Designing a minibinder against a phage gp6-like head-tail connector protein

The target is a phage gp6-like head-tail connector protein from Eubacteriales. Its sequence is: MLLNKIKLSLRVDDTDLDEDIQDAIDAAVADLQLSGIIKSKIVDTDPLIVRAIKTFCKAEFSSDDKEANRYRECYDMLKTHLSLSTDYNTEVVTP

The binding site is mostly helical and mixes charged and hydrophobic side chains. The binder has 65 residues and meets it with two helices, starting from this sequence: SEEELHRRFLRWMREAWQQFLASGAGRSPRATLEFYDALEPAIEALSALQRARRKAKKKKKKGSQ

Computed backbone of the complex, before any changes:
Amino acid sequence: MLLNKIKLSLRVDDTDLDEDIQDAIDAAVADLQLSGIIKSKIVDTDPLIVRAIKTFCKAEFSSDDKEANRYRECYDMLKTHLSLSTDYNTEVVTP
Amino acid sequence: SEEELHRRFLRWMREAWQQFLASGAGRSPRATLEFYDALEPAIEALSALQRARRKAKKKKKKGSQ
Repeated sequence: MLLNKIKLSLRVDDTDLDEDIQDAIDAAVADLQLSGIIKSKIVDTDPLIVRAIKTFCKAEFSSDDKEANRYRECYDMLKTHLSLSTDYNTEVVTP
Repeated sequence: SEEELHRRFLRWMREAWQQFLASGAGRSPRATLEFYDALEPAIEALSALQRARRKAKKKKKKGSQ
């Protein structure tokens, strides 16, 4: 389950932030979809999708603005790459 | 400075990514994952440096009277 993977990445070992972390996961998924990634491709068994969501969350829960900016740039680069890949943006062939 | 190192890091990261894409390696999900796996330790190292510098500033402030 993505929540536990993200908590491990953030080094969070209690449940105080579970709802906030899940909200961030949901926001990352929505942002990936808005960029053009097909919903059926946003799966927690794809390590690139998992990496994108982890990086988004690292930016969201970062301790300072510059660290957040570095993770956000990293997320944006990967998101853009995935959104331009036919493996992730094509489910229906247009005429 | 902390600001300068941050900007240099962003420039380096963007350039490294563009070179990676130009090589054609971006067509490989495995290679792409390896690229991003290597970025994370670099980001963490700069963050640790910035934390250490902030600690030193707090110690200086506490020590001056």

Binder helix 1 runs along the target from Lys66 to His81. Helix 2 covers target Leu48, Tyr71, Cys74 and Leu78 and sets acidic side chains against target Arg51 and Lys58. All structures and binding outcomes here come from computation, not measurement. Mutations always refer to the binder. Each variant is made from the best design so far, is compared with it, and replaces it only if predicted to be better.

The predicted effect of Ala16Gln on binding is neutral. Neither alanine nor glutamine makes lasting contact with the target from this helix 1 position, which probably explains the indifference.

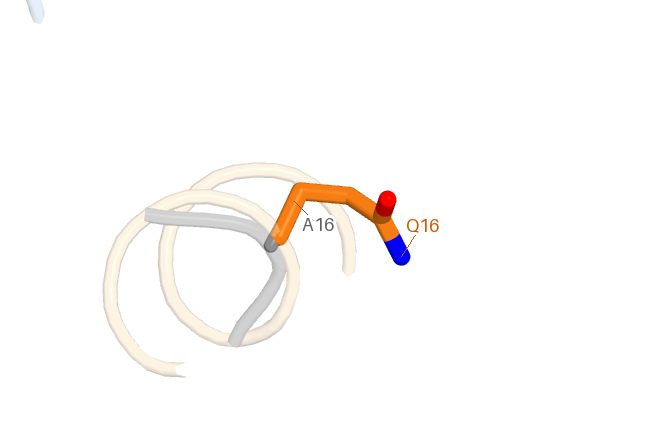
Ala16Gln, with the old side chain gray and the new one orange; target residues, blue in the close-ups, are too distant to appear here. These views use one predicted model apiece and draw its polar contacts as dashes; the text goes by what most predictions agree on, which may be fewer bonds.

With Leu10Ser + Asp37Trp + Ile43Val, predicted binding deteriorates sharply. Beforehand, binder Leu10 rests on target Arg70 and Glu73, Asp37 pairs with target Arg51, and Ile43 covers target Arg70, Tyr71 and Cys74. The variant cannot be placed reliably on the target. Losing both nonpolar bulk and a charge pair may be responsible.

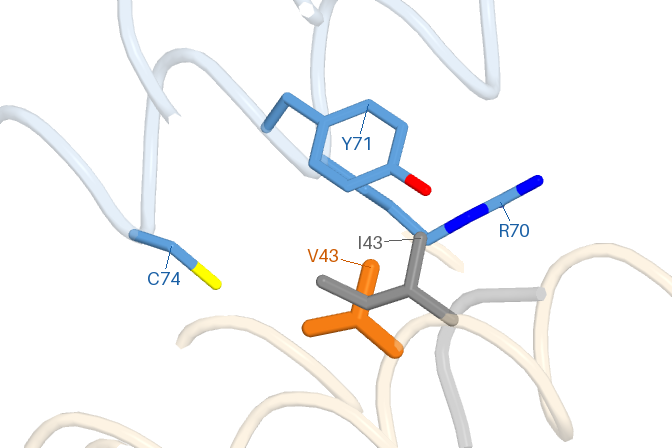
Ile43Val beside target Arg70, Tyr71 and Cys74.

The Glu44Leu + Leu46Glu + Arg51Tyr variant has predicted binding on par with the best design so far. Leucine at 44 gives up a salt bridge to target Lys58 and a hydrogen bond to target Tyr71, while tyrosine at 51 loses a bridge to target Glu67. Glutamate at 46 still lies against target Arg70. New contacts, including a hydrogen bond from binder Glu40 to target Tyr71, may compensate.

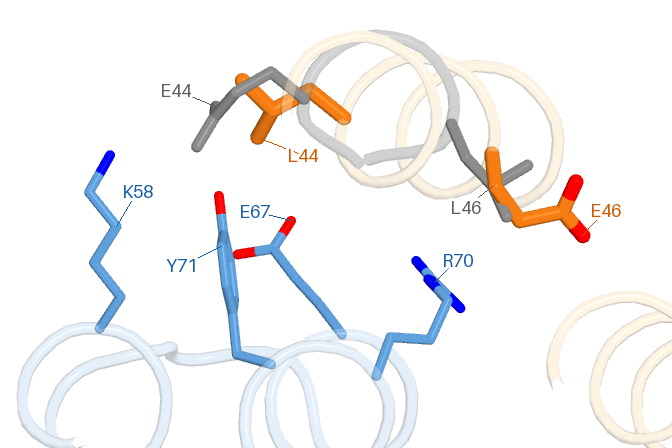
Glu44Leu + Leu46Glu with target Lys58, Glu67, Arg70 and Tyr71.

For Trp17Tyr, the prediction is reduced binding. The helix 1 tryptophan lies across target Met77 and His81. Tyrosine keeps the methionine contact but trades packing on the histidine for a hydrogen bond, which apparently does not repay the loss of the broader ring in this setting.

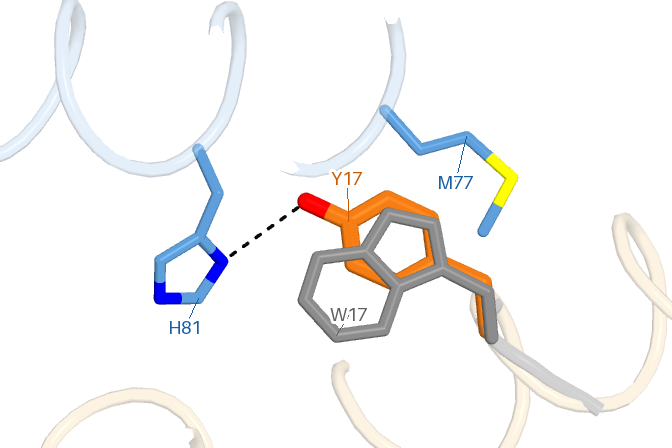
Trp17Tyr beside target Met77 and His81.

Against this target, His6Asn is predicted to have essentially no effect. Asparagine preserves the hydrogen bonds from helix 1 to target Asn69 and Arg70 and still touches Lys66, so a smaller polar side chain seems sufficient.

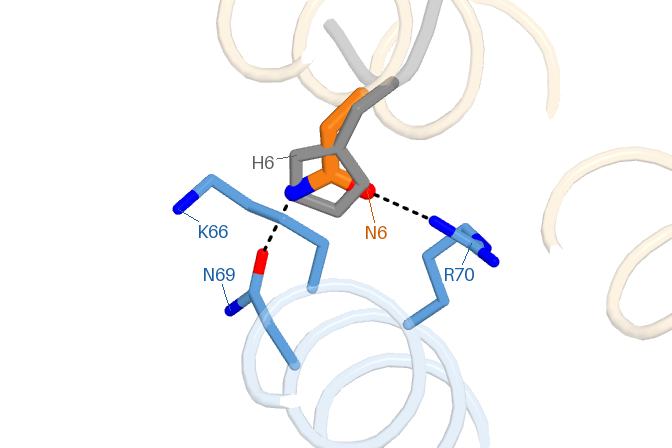
His6Asn with target Lys66, Asn69 and Arg70.

The computed verdict on Met13Val + Trp17Leu + Leu33Phe is strongly detrimental. Binder Met13 and Trp17 originally span target Glu73, Cys74, Met77 and His81, while binder Leu33 meets target Pro47 and Leu48. No dependable bound arrangement emerges afterward. The smaller helix 1 side chains may leave gaps, but no single mutation can be blamed.

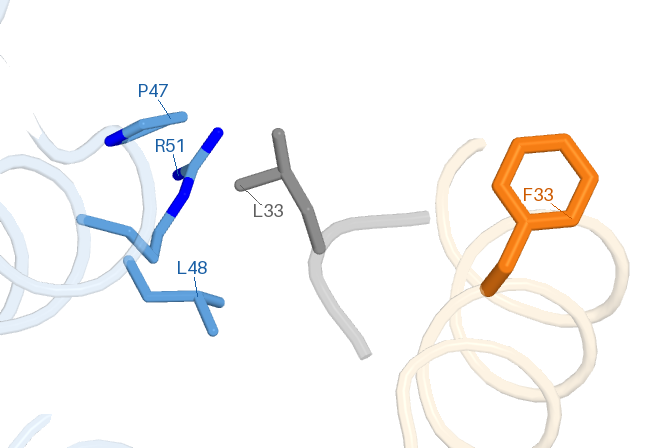
Leu33Phe, overlaid on the earlier design's pose, with target Pro47, Leu48 and Arg51.

Tyr36Ser has a negative effect on predicted binding. From helix 2, tyrosine reaches target Arg51, Cys74, Met77 and Leu78 and hydrogen-bonds to the Leu78 backbone. Serine reaches only target Arg51, suggesting that the hydrophobic patch needs a larger side chain to cover it.

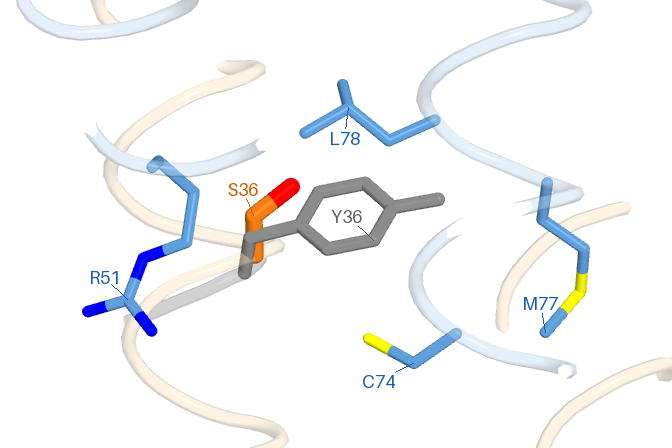
Tyr36Ser with target Arg51, Cys74, Met77 and Leu78.

With Trp17Met + Leu21Tyr + Arg51Tyr, modelled binding falls far below the best design so far. Methionine at 17 contacts target Cys74 and Met77 but leaves His81. Tyrosine at 21 settles against target Met77 and His81, where leucine only grazed the histidine, and position 51 loses its bridge to target Glu67. Since Arg51Tyr was tolerated in another combination, the helix 1 changes seem the likelier cause.

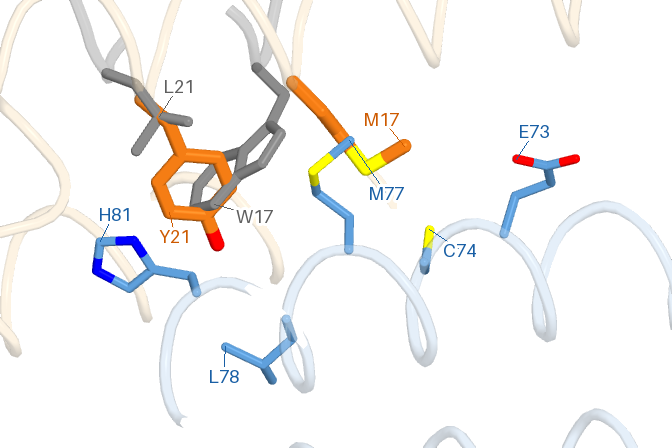
Trp17Met + Leu21Tyr with target Glu73, Cys74, Met77, Leu78 and His81.

The Phe9Met + Ile43Met + Glu44Arg variant is expected to bind more weakly. Both methionines keep their predecessors' partners, target Arg70 for position 9 and target Arg70, Tyr71 and Cys74 for position 43. Arginine at 44 replaces the salt bridge to target Lys58 with a nearby like charge, so repulsion plausibly contributes.

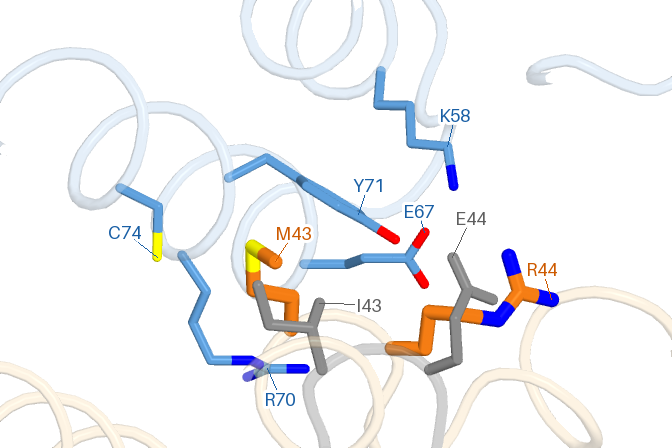
Ile43Met + Glu44Arg with target Lys58, Glu67, Arg70, Tyr71 and Cys74.

For Glu3Thr + Leu10Phe + Glu40Asp, the prediction is greatly reduced binding. Threonine at 3 loses the salt bridge to target Lys66, whereas aspartate at 40 keeps those to target Arg51 and Lys58. Phenylalanine at 10 spreads onto target Asn69, and binder His6 loses its hold on that residue.

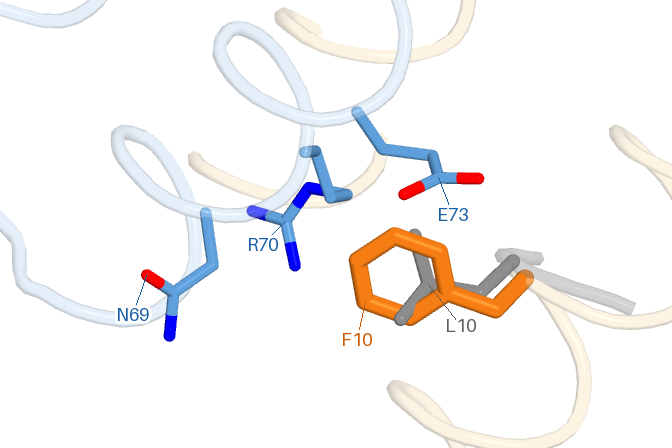
Leu10Phe in the combined variant, with target Asn69, Arg70 and Glu73.

Leu10Phe alone is predicted to be highly unfavorable. Like leucine, phenylalanine contacts target Arg70 and Glu73, but binder His6 again loses its hydrogen bond and packing with target Asn69. The ring probably crowds this stretch of helix 1, which could also account for the previous result.

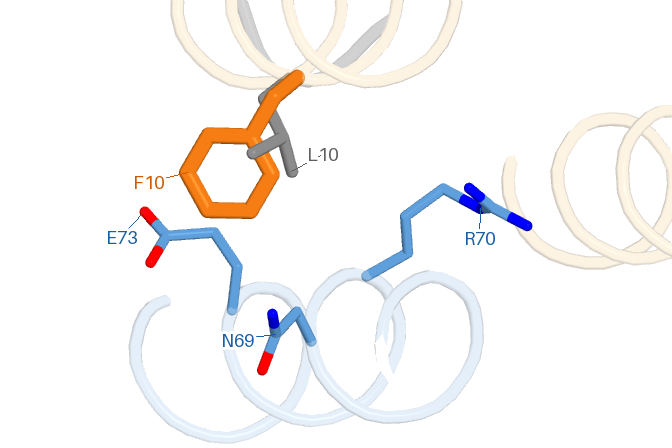
Leu10Phe alone, with target Asn69, Arg70 and Glu73.

His6Trp + Thr32Tyr + Arg54His is computed to be severely detrimental. Tryptophan at 6 exchanges the hydrogen bonds to target Asn69 and Arg70 for one to Glu73, and binder Phe9 and Leu10 come away from target Arg70, suggesting that helix 1 is displaced. Position 32 still meets target Leu48, while position 54 loses its salt bridge to target Asp64.

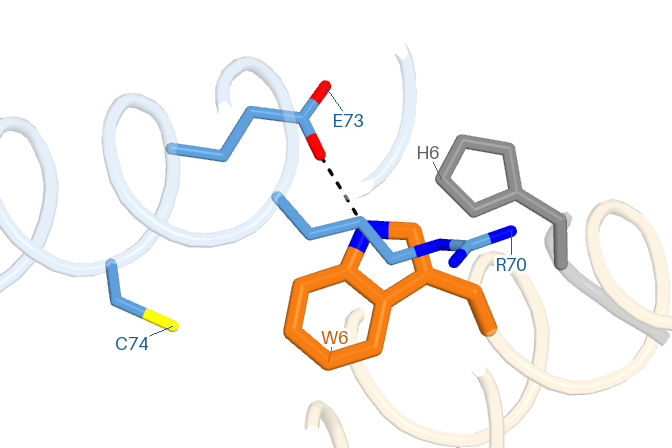
His6Trp, with the old binder overlaid on the new pose, beside target Arg70, Glu73 and Cys74.

The predicted effect of Glu2Tyr on binding is positive. Glutamate at the start of helix 1 only brushes target Lys66. Tyrosine lies against target Asp64 and Lys66 and hydrogen-bonds to Asp64 and Arg70, so its ring and hydroxyl appear to extend the interface at this polar end. This variant becomes the best design so far.

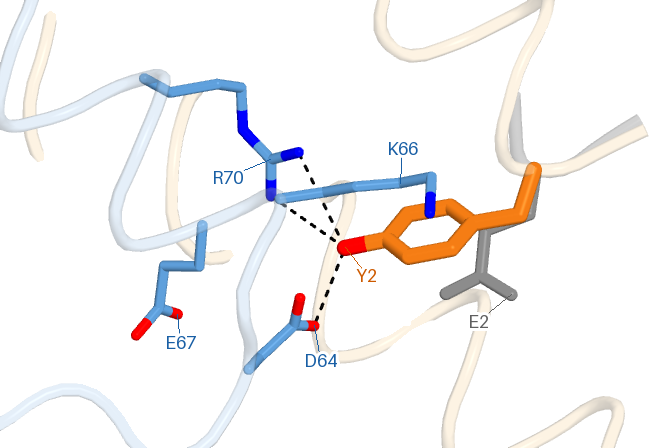
Glu2Tyr with target Asp64, Lys66, Glu67 and Arg70.

With Trp17Tyr added to that design, predicted binding deteriorates. Tyrosine again stays on target Met77 and hydrogen-bonds to His81 instead of packing against it. Binder Leu21 also leaves that histidine, so reduced packing is a plausible cost.

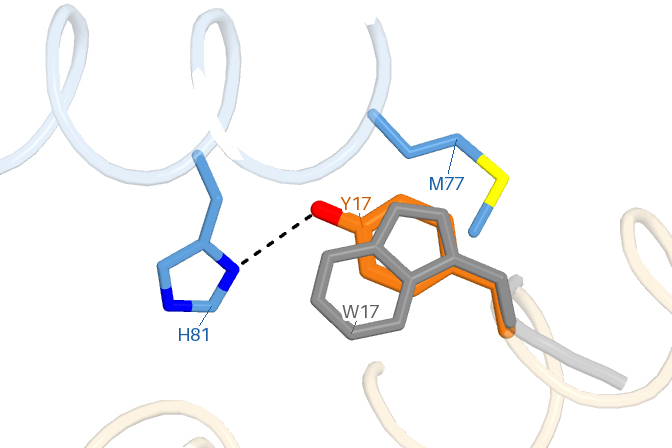
Trp17Tyr with target Met77 and His81.

The Leu10Arg + Glu40Trp + Glu44Arg variant has weaker predicted binding than the best design so far. Arginine at 10 leaves target Arg70 but bonds to Asn69 and Glu73. Tryptophan at 40 spreads across the target from Arg51 to Tyr71, yet forfeits salt bridges to target Lys54 and Lys58, and arginine at 44 brings positive charge near the latter. The added contacts seem unable to offset the poorer charge match.

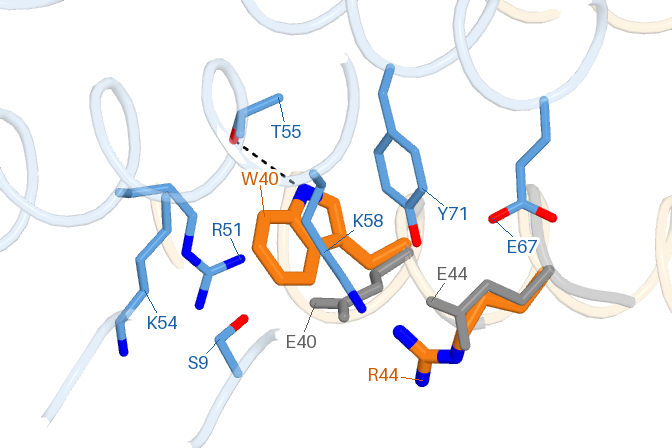
Glu40Trp + Glu44Arg with target residues including Arg51, Lys54, Thr55, Lys58 and Tyr71.

For Leu46Trp, the prediction is a large loss of binding. Leucine on helix 2 sits against target Arg70, which tryptophan hardly contacts. The bulky ring may fit poorly where leucine and glutamate both lie comfortably, though the contacts do not explain so large a drop.

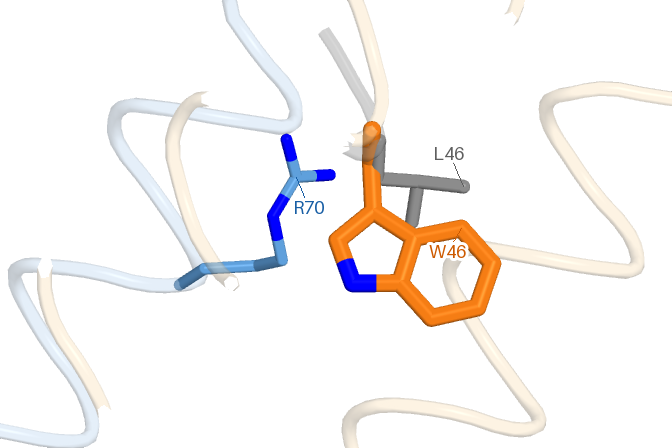
Leu46Trp beside target Arg70.

Glu44Trp is modelled as unfavorable. Glutamate's salt bridge to target Lys58 and hydrogen bond to Tyr71 disappear, and tryptophan only skims target Glu67 and Tyr71. Leucine lost the same bonds in a neutral combination, so the cost may depend on bulk or on compensation nearby.

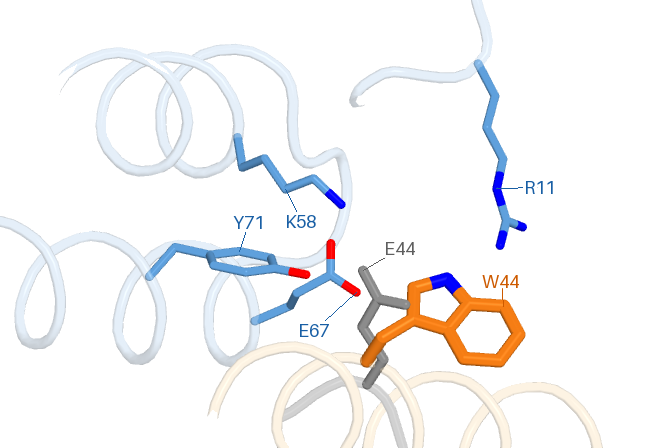
Glu44Trp with target Arg11, Lys58, Glu67 and Tyr71.

The computed verdict on His6Asn + Trp17Tyr + Tyr36Phe is beneficial, and all three are kept. Asparagine at 6 retains the hydrogen bonds to target Asn69 and Arg70. Phenylalanine at 36 gives up hydrogen bonds to the target backbone and sits on target Cys74, Met77 and Leu78. Tyrosine at 17 now both packs against and hydrogen-bonds to target His81, as does binder Thr32. Since His6Asn alone was neutral and Trp17Tyr alone was harmful, the mutations may cooperate, but Tyr36Phe was never tried by itself.

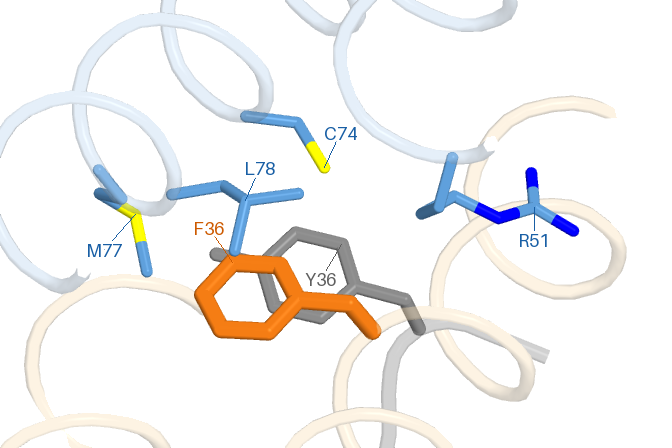
Tyr36Phe with target Arg51, Cys74, Met77 and Leu78.

The best design overall carries Glu2Tyr + His6Asn + Trp17Tyr + Tyr36Phe and is predicted to bind far better than the start. Its sequence is: SYEELNRRFLRWMREAYQQFLASGAGRSPRATLEFFDALEPAIEALSALQRARRKAKKKKKKGSQ

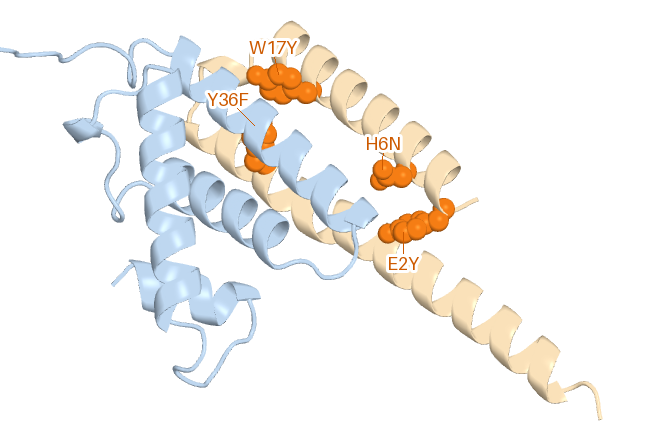
The final complex, with the target pale blue, the binder pale orange and the changed side chains as orange spheres.

At the polar end of the site, the predictions favor a binder that surrounds target Arg70. Tyrosine at 2 and asparagine or histidine at 6 supply hydrogen bonds, as does binder Ser47, while binder Phe9, Leu10, Ile43 and Leu46 provide packing. Over target Cys74, Met77, Leu78 and His81, they favor keeping methionine at 13 and aromatic rings at 17 and 36. Tryptophan is preferred at 17 when 36 is tyrosine, and tyrosine at 17 fares well only in the combination with binder Asn6 and Phe36. Acidic residues at binder positions 37, 40 and 44 complement target Arg51 and Lys58.

The predictions argue against phenylalanine at 10, tryptophan at 44 or 46, and serine at 36. Arginine at 44, tryptophan at 6 and nonaromatic residues at 17 also look best avoided, though that evidence comes only from combined mutations.